# Mutations in a minibinder against inosine-5'-monophosphate dehydrogenase

The target was inosine-5'-monophosphate dehydrogenase from Planctomycetota.

Target sequence: MKSDLTARDIMVTKLVTLRPGMDIFEAIDLLLKHRISGAPVVDHQKNYLGIFSERCCMSILVEAAYDQLPTSQIDGFVDRNAATISEEADLFTIAHVFRDTHFRRLPVLRDGVLVGQISRRDVLKAIHSVIKPTTGHESALLYLSSLLERDQQPIV

Starting binder: SAELELELADAIDDYIDFQIFSGLLLERLRKKDPEQAAKREKKFDDHGKWMEKKIKKLIEKLKKEQAQ

Co-folded model of the target and the binder:
Amino acid sequence: MKSDLTARDIMVTKLVTLRPGMDIFEAIDLLLKHRISGAPVVDHQKNYLGIFSERCCMSILVEAAYDQLPTSQIDGFVDRNAATISEEADLFTIAHVFRDTHFRRLPVLRDGVLVGQISRRDVLKAIHSVIKPTTGHESALLYLSSLLERDQQPIV
Amino acid sequence: SAELELELADAIDDYIDFQIFSGLLLERLRKKDPEQAAKREKKFDDHGKWMEKKIKKLIEKLKKEQAQ
């Protein structure tokens, strides 16, 4: 089955974002308010700078001296090397990135500007929309299983 | 369904990550700023309870789906 869907077609565009220099506790409060575990960090022009997340914080807190809180600003906790995806990426490219990494969400960029975000659930929904009801629900499951379950990503 | 199973797995991972993250942060904060730590502990507890409720709801949905 062939799909013309791209990241632009399936991404979520209503995003919670953070700014560099933001107080870490203000950022944490924003994450809890919106019921999310991380958010992209962007400048005034929406250029993507990285991701701030509970996972990123955990890694730094484990490595810091026991009685030290490294900084009051999020900048030291931002992961600048997390995977991103082009808005032009097709469905199979997106699925492979999720299969090859442990990321649950991918920022979508256009020329360095944050334009959206894709989760694994967004990919599954897109696959379901391509596989018509007459082909059965099992077809979507089998297709996604072949793309995702051979991945090193734990489901736990 | 695969979608529901994925949602449950993600919610469990989120919960584990949050509990470790909040525990580590509170431990360090208690030494440096006990008033802020006490304030944050209440917010983290409330959020943890919401995450537990979300997981319970997803388990119930999955049980219903399997009963058919």

All structures and effects on binding are computed predictions, best read as informed guesses, and none was measured.

## Candidate 1: Leu6Asn, Asp10Ser, Phe18Tyr

These mutations greatly weakened predicted affinity relative to the starting design, the first parent. The candidate could not be placed reliably on the target. In the parent, Leu6 had rested against target Arg120, Asp10 had formed a salt bridge with target Arg104, and Phe18 had touched target Leu32. Losing nonpolar surface and a charge pair together may explain the drop.

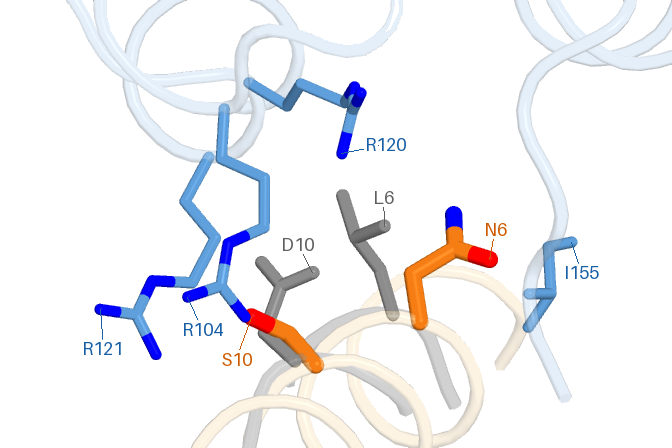
Asp10Ser and Leu6Asn overlaid on the parent's pose near target Arg104, Arg120 and Arg121, with old side chains gray, new ones orange and target residues blue. Each close-up shows one of several predicted models, with close polar atoms joined by dashes; the text counts only contacts that most of the models share.

## Candidate 2: Asp13Tyr, Phe21Asn, Arg28Ile

In the computational screen, this set was predicted to weaken binding sharply. No dependable binding mode emerged. Phe21 had lain against target Ile28, Glu54 and Cys57, a surface that a small polar asparagine would probably cover poorly. Isoleucine could not reproduce Arg28's hydrogen bonds to the target backbone at Leu61, Ala64 and Ala65. Asp13 had only grazed target Arg104.

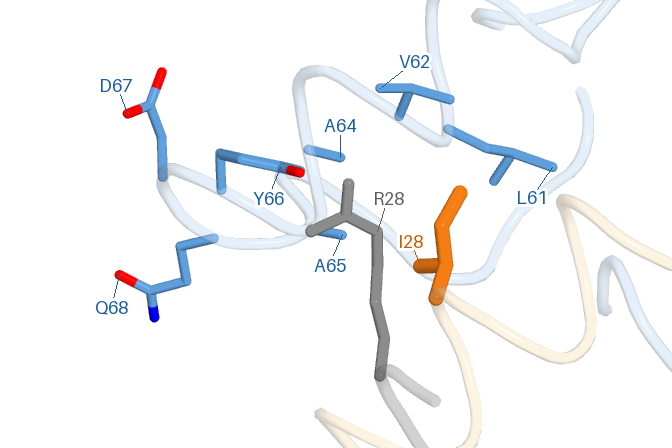
Arg28Ile beside target Leu61, Ala64, Ala65 and Tyr66.

## Candidate 3: Glu7Met, Ile20Val, Arg40Asp

Given these mutations, the model expected greatly diminished binding. The arrangement of the complex was uncertain. Glu7Met removed the charge that had paired with target Arg121, and Ile20Val shortened a side chain touching target Met58. Arg40Asp put an acid where arginine had paired with target Asp29, possibly causing repulsion.

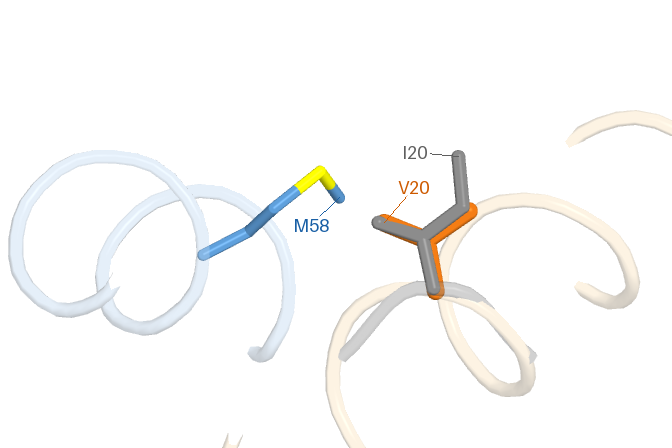
Ile20Val overlaid on the parent's pose beside target Met58.

## Candidate 4: Ile12Met, Arg28Tyr

This pair was evaluated for its effect on binding, and the prediction was favorable. Arg28 had hydrogen-bonded to the target backbone and lain against target Leu61 and Tyr66. Tyr28 instead settled against target Ala64, Gln68 and Leu69 and hydrogen-bonded to the Leu69 backbone. A ring with a polar tip plausibly suited this mix of nonpolar surface and exposed backbone.

Neither residue at position 12 made steady target contact, which points to Tyr28 without isolating it. Elsewhere, binder Glu3 gained a hydrogen bond to target His128 and binder Leu6 reached target Arg121 and Gln152, while binder Asp10 lost its salt bridge. This candidate became the parent.

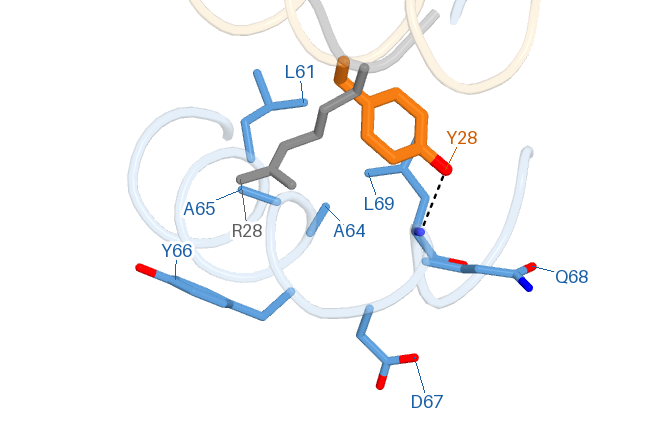
Arg28Tyr beside target Leu61, Ala64, Gln68 and Leu69.

## Candidate 5: Phe21Leu, Trp50Arg

Once these mutations were made, the modelled interaction was severely undermined. Leu21 kept phenylalanine's contacts with target Glu54 and Cys57 but did not reach target Ile28 or Leu61. Trp50 had lain against target Arg35, whereas Arg50 brought a like charge close to it. Poorer packing and repulsion could both have contributed.

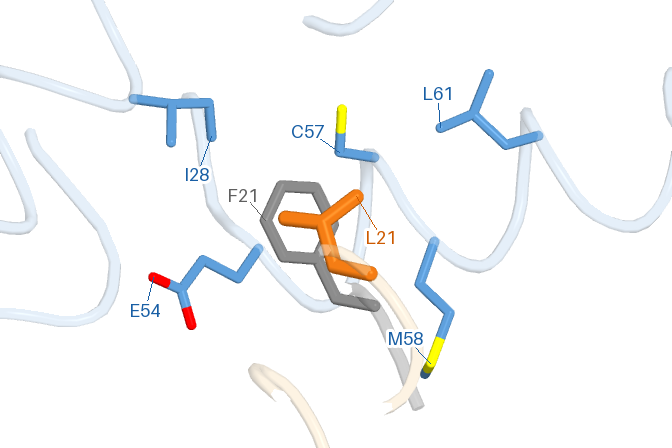
Phe21Leu among target Ile28, Glu54, Cys57 and Leu61.

## Candidate 6: Asp14Tyr, Arg40Val

This pair lowered predicted affinity. Tyr14 gave up aspartate's salt bridge with target Arg104 for packing against target Ser37 and Arg104 and a hydrogen bond to target Arg105. Val40 held neither of arginine's partners, target Phe25 and Asp29, probably because it was too short. The new tyrosine contacts apparently did not compensate.

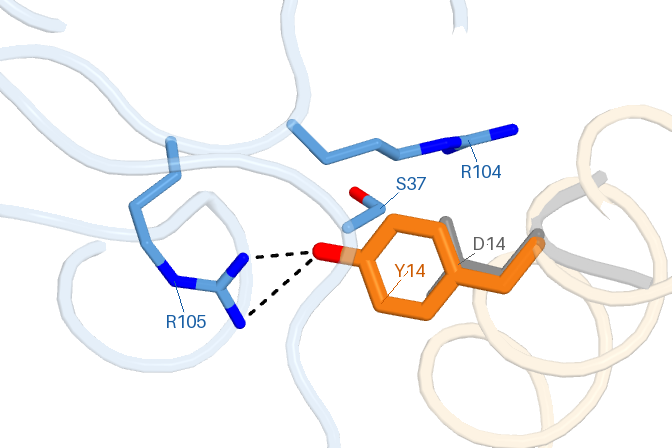
Asp14Tyr beside target Ser37, Arg104 and Arg105.

## Candidate 7: Arg40Asn, His47Phe

The screen predicted much weaker binding for these mutations. The model found no convincing placement for the binder. Asparagine lacked the length with which Arg40 had reached target Phe25 and Asp29. His47 had sat against target Leu32 and Arg35, where a larger, nonpolar ring may have fitted less well.

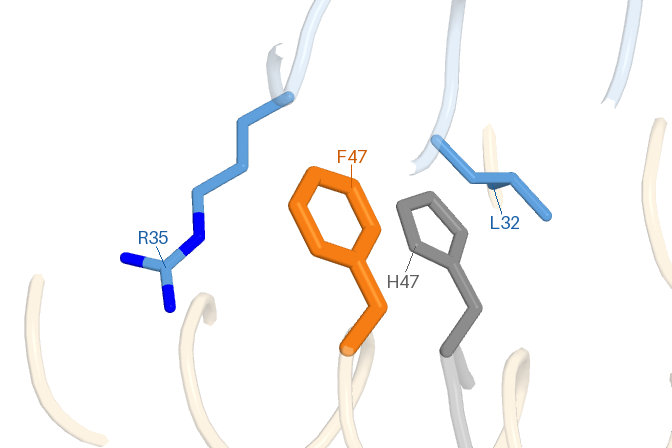
His47Phe beside target Leu32 and Arg35.

## Candidate 8: Leu6Asn, Glu7Ala, Trp50Arg

With these mutations, the model expected binding to fall steeply. It did not settle on a reliable complex. Leu6 had contacted target Arg120, Arg121 and Gln152, and Glu7 had paired with target Arg121, so both replacements probably loosened that patch. Arg50 again put a positive charge at the position facing target Arg35.

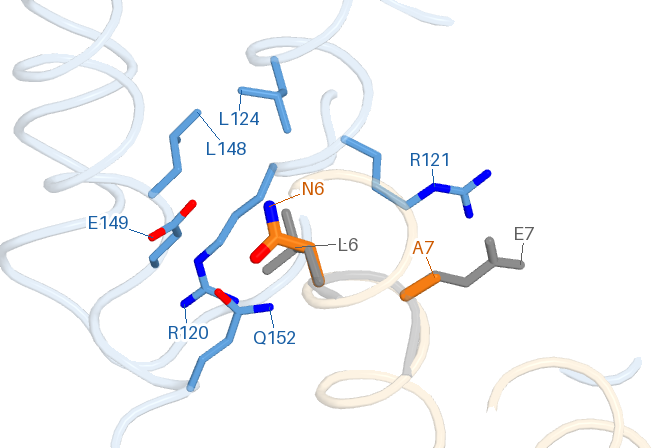
Leu6Asn and Glu7Ala overlaid on the parent's pose near target Arg120, Arg121 and Gln152.

## Candidate 9: Glu3Ala, Asp14Asn, Leu29Met

The computed verdict on this set was unfavorable. Glu3 had touched target Leu124 and hydrogen-bonded to target His128, whereas Ala3 only brushed Leu124. Asn14 reduced a salt bridge with target Arg104 to a hydrogen bond. Met29 kept leucine's contact with target Phe25, making the lost acids the likelier causes, although binder Leu6 and Leu24 also lost some packing.

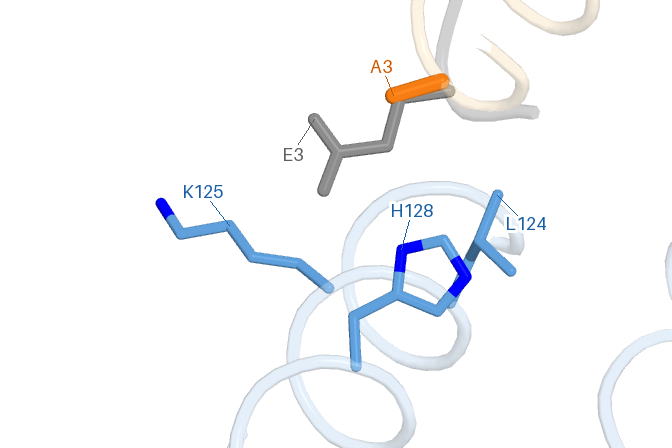
Glu3Ala beside target Leu124, Lys125 and His128.

## Candidate 10: Asp17Gln, Tyr28Arg, Lys32Tyr

After these mutations, the predicted interaction was undermined. Asp17 had formed salt bridges with target Arg55 and Arg104, and neutral Gln17 instead hydrogen-bonded to target Glu54 and Arg55. Arg28 returned to target Leu61. Tyr32, replacing a lysine bonded to the target Asp67 backbone, took over Tyr28's contacts with target Gln68 and Leu69. Supplying them from another position did not suffice, perhaps because Asp17's charge was also gone.

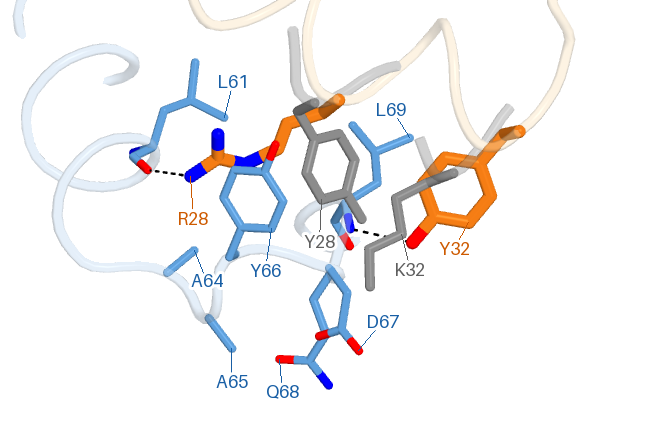
Tyr28Arg and Lys32Tyr near target Leu61, Asp67, Gln68 and Leu69.

## Candidate 11: Leu6Ile, Tyr28Lys, Trp50Arg

These mutations cut predicted affinity sharply. Ile6 touched target Leu124 instead of leucine's partners, target Arg120, Arg121 and Gln152. Lys28 bonded to the target Leu61 backbone and gave up tyrosine's hold on target Ala64, Gln68 and Leu69. Arg50 sat near the like charge of target Arg35, so each mutation carried a plausible cost.

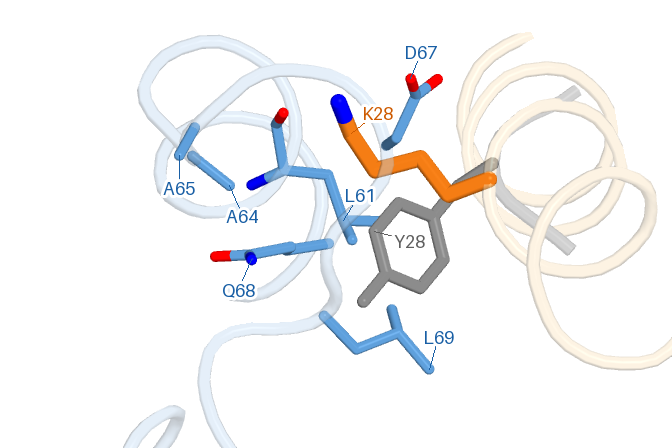
Tyr28Lys beside target Leu61, Ala64, Gln68 and Leu69.

## Candidate 12: Asp10Asn, Lys43Leu

In the screen, this pair was predicted to weaken binding greatly. Asn10 made only glancing contact with target Arg104, against which aspartate had rested. Leu43 lost lysine's salt bridge with target Asp29 and most of its contact with target Leu32. Binder Asp17 also lost its pairing with target Arg104. Charge complementarity probably mattered at one or both mutated sites.

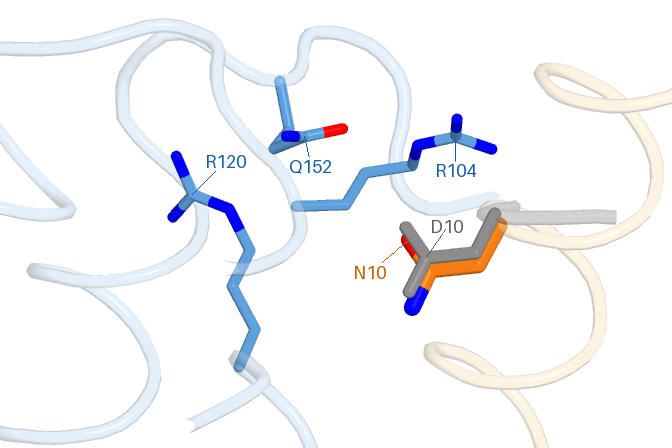
Asp10Asn near target Arg104, Arg120 and Gln152.

## Candidate 13: Phe21Tyr, Leu29Tyr, Trp50Ala

Given this set, the model expected far poorer binding. No trustworthy complex was obtained. Tyr21 added a hydroxyl where phenylalanine had fitted among target Ile28, Glu54, Cys57 and Leu61, possibly crowding the site. Tyr29 added bulk at the position facing target Phe25, and Ala50 removed the ring that had covered target Arg35.

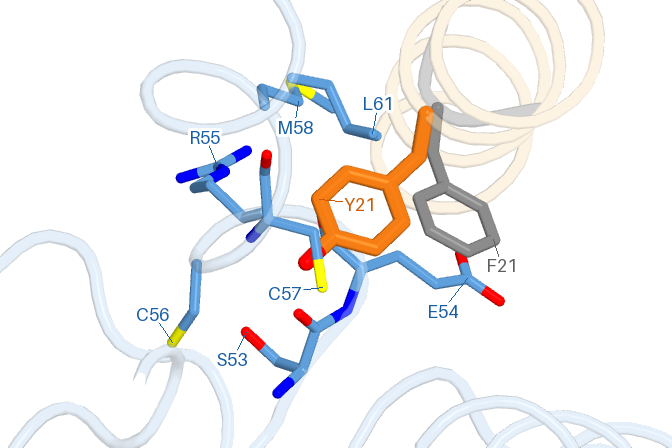
Phe21Tyr overlaid on the parent's pose near target Glu54, Cys57 and Leu61.

## Candidate 14: Lys32Asn, Arg40Met, Lys54His

When this set was evaluated for binding, the prediction was favorable. Met40 gave up arginine's salt bridge with target Asp29 but kept target Phe25 and added target Ile28. Binder Gln36 also came to rest against target Phe25. Asn32 lost lysine's hydrogen bond to the target Asp67 backbone, and binder position 54 made no steady contact before or after.

Although Met40 was not tested alone, it suggested that the shorter replacements at position 40 had lacked reach more than charge. This candidate became the parent.

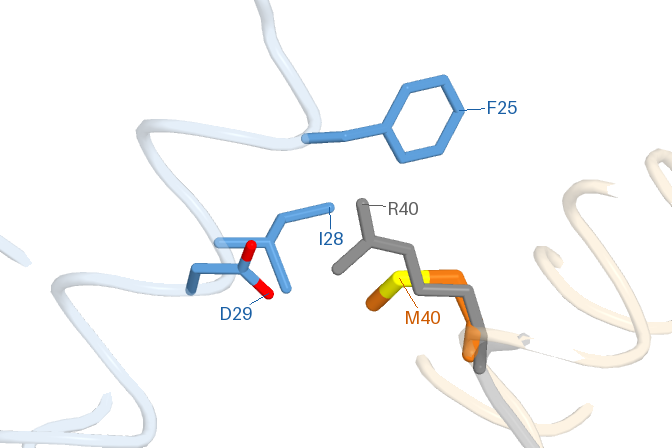
Arg40Met beside target Phe25, Ile28 and Asp29.

## Candidate 15: Ile20Met, Leu25Met

Once these mutations were made, the modelled interaction stayed about as in the parent. Met20 still touched target Met58, and Met25 still touched target Phe25 and Leu61. These nonpolar sites seemed to tolerate a flexible side chain of similar size. The mutations were not carried forward.

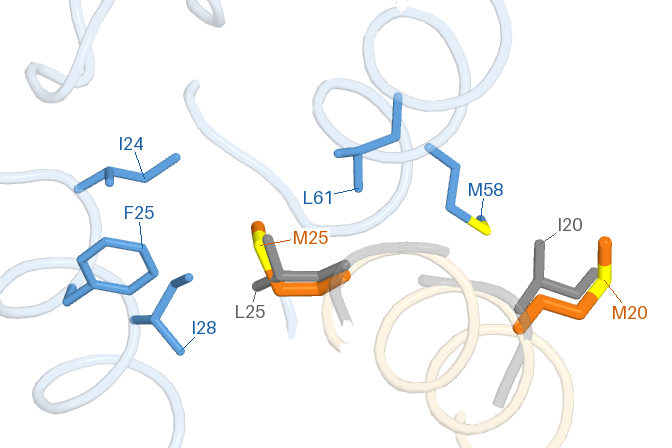
Leu25Met and Ile20Met beside target Phe25, Met58 and Leu61.

## Candidate 16: Phe21Trp, Phe44Gly, His47Ile

This set greatly reduced predicted affinity. The binder's position could not be established. Tryptophan may have been too large for Phe21's site by target Cys57 and Leu61. Gly44 removed a ring that had covered target Ile28 and Leu32, and glycine also tends to destabilize helices. Ile47 could not keep histidine's hydrogen bond to target Arg35.

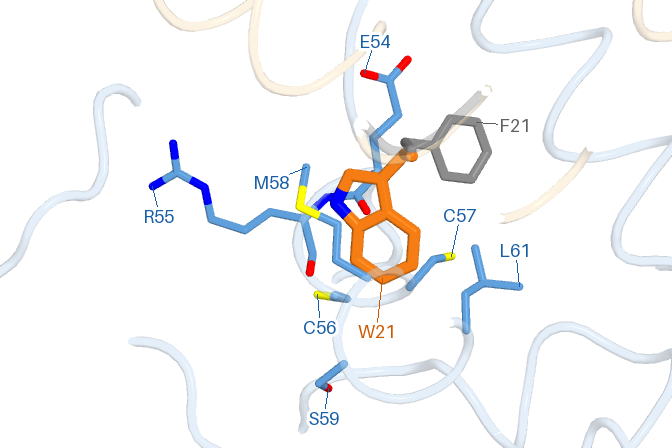
Phe21Trp overlaid on the parent's pose near target Glu54, Cys57, Met58 and Leu61.

## Candidate 17: Phe18Leu, Leu29Met, Gln36Glu

The screen predicted a large loss of binding for these mutations. Phe18 had rested against target Glu54, which Leu18 scarcely reached. Glu36 lost glutamine's contact with target Phe25, while Met29 kept leucine's. These modest changes did not fully explain the size of the drop.

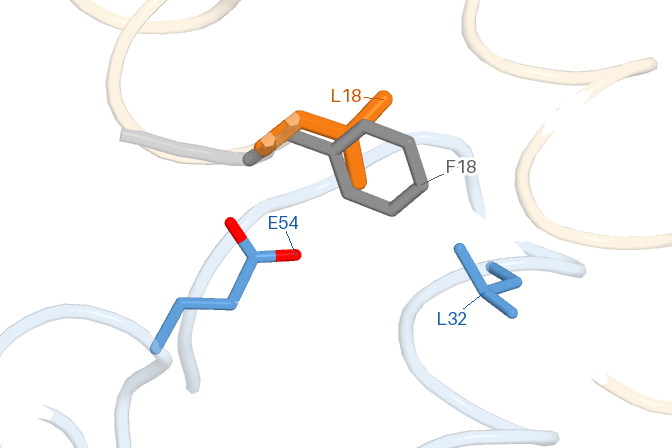
Phe18Leu near target Leu32 and Glu54.

## Candidate 18: Phe18His, Tyr28Arg, Gln36Met

With this set, the model expected diminished binding. His18 kept phenylalanine's contact with target Glu54 and added a hydrogen bond to it, and Met36 stayed on target Phe25. Arg28 traded tyrosine's contacts with target Ala64, Gln68 and Leu69 for target Leu61 and Tyr66. Binder Leu24 and Leu25 also lost some packing. The loss of Tyr28 was the likeliest cause.

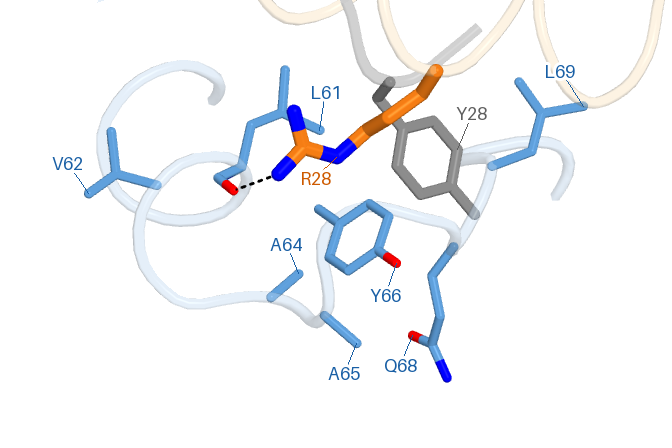
Tyr28Arg beside target Leu61, Ala64, Tyr66, Gln68 and Leu69.

## Candidate 19: Met12Ile, Phe18His, Gln36Arg

The computed verdict on binding for this set was favorable. Ile12 touched target Ile155, whereas methionine had made no steady contact. His18 again hydrogen-bonded to target Glu54, this time with Tyr28 in place, and a polar ring plausibly suited that acid better than phenylalanine. Arg36 kept glutamine's contact with target Phe25, though binder Met40 lost its own. No mutation could be credited alone, and all were carried forward.

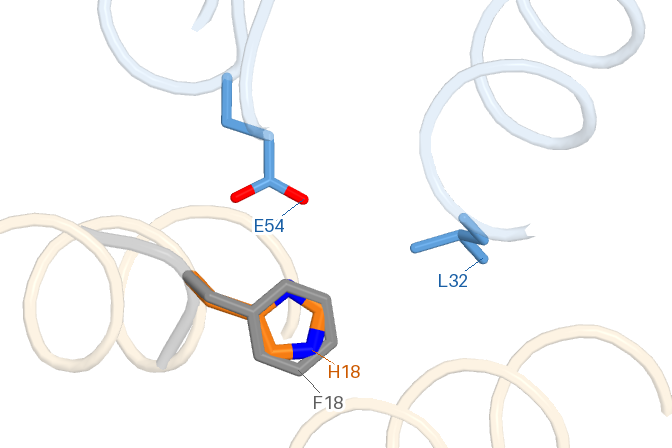
Phe18His near target Leu32 and Glu54.

## Final design

Candidate 19 was the best overall and was predicted to bind far better than the starting design, with a confidently modelled interface. It carried Phe18His, Arg28Tyr, Lys32Asn, Gln36Arg, Arg40Met and Lys54His, while position 12 had returned to isoleucine.

Final binder: SAELELELADAIDDYIDHQIFSGLLLEYLRKNDPERAAKMEKKFDDHGKWMEKHIKKLIEKLKKEQAQ

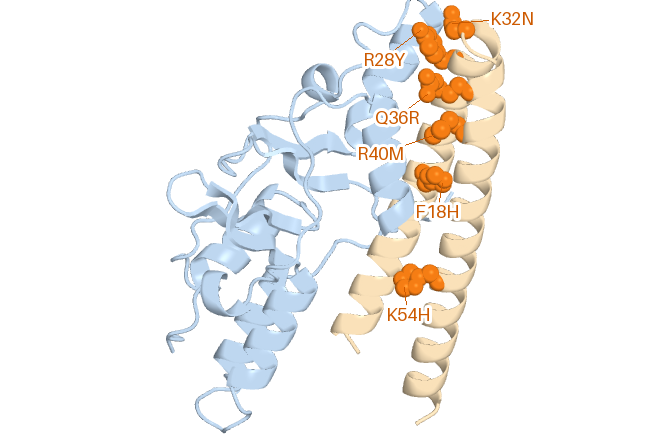
The whole final complex, with the target pale blue, the binder pale orange and side chains that differ from the start as orange spheres.

## What the predictions favored

Mutations were always tested in groups, so preferences at single positions are inferences. The predictions favored a nonpolar center of binder Ile20, Phe21, Leu24, Leu25, Leu29 and Phe44 over target Phe25, Ile28, Leu32, Met58 and Leu61. Methionine was tolerated at binder positions 20 and 25, but every candidate that replaced Phe21 fared far worse.

Around that center, they favored binder Tyr28 against target Ala64 and Leu69, His18 bonded to target Glu54, Leu6 against target Arg120, and His47 and Trp50 against target Arg35. Long side chains suited binder positions 36 and 40, near target Phe25. Charge pairing called for acids at binder positions 7, 10, 13, 14 and 17, facing target Arg121, Arg104 and Arg55, and for binder Lys43 opposite target Asp29.

The predictions argued against neutralizing those charges or shortening binder Glu3. They also disfavored arginine or lysine in place of binder Tyr28, short side chains at position 40, and a positive charge at position 50 next to target Arg35.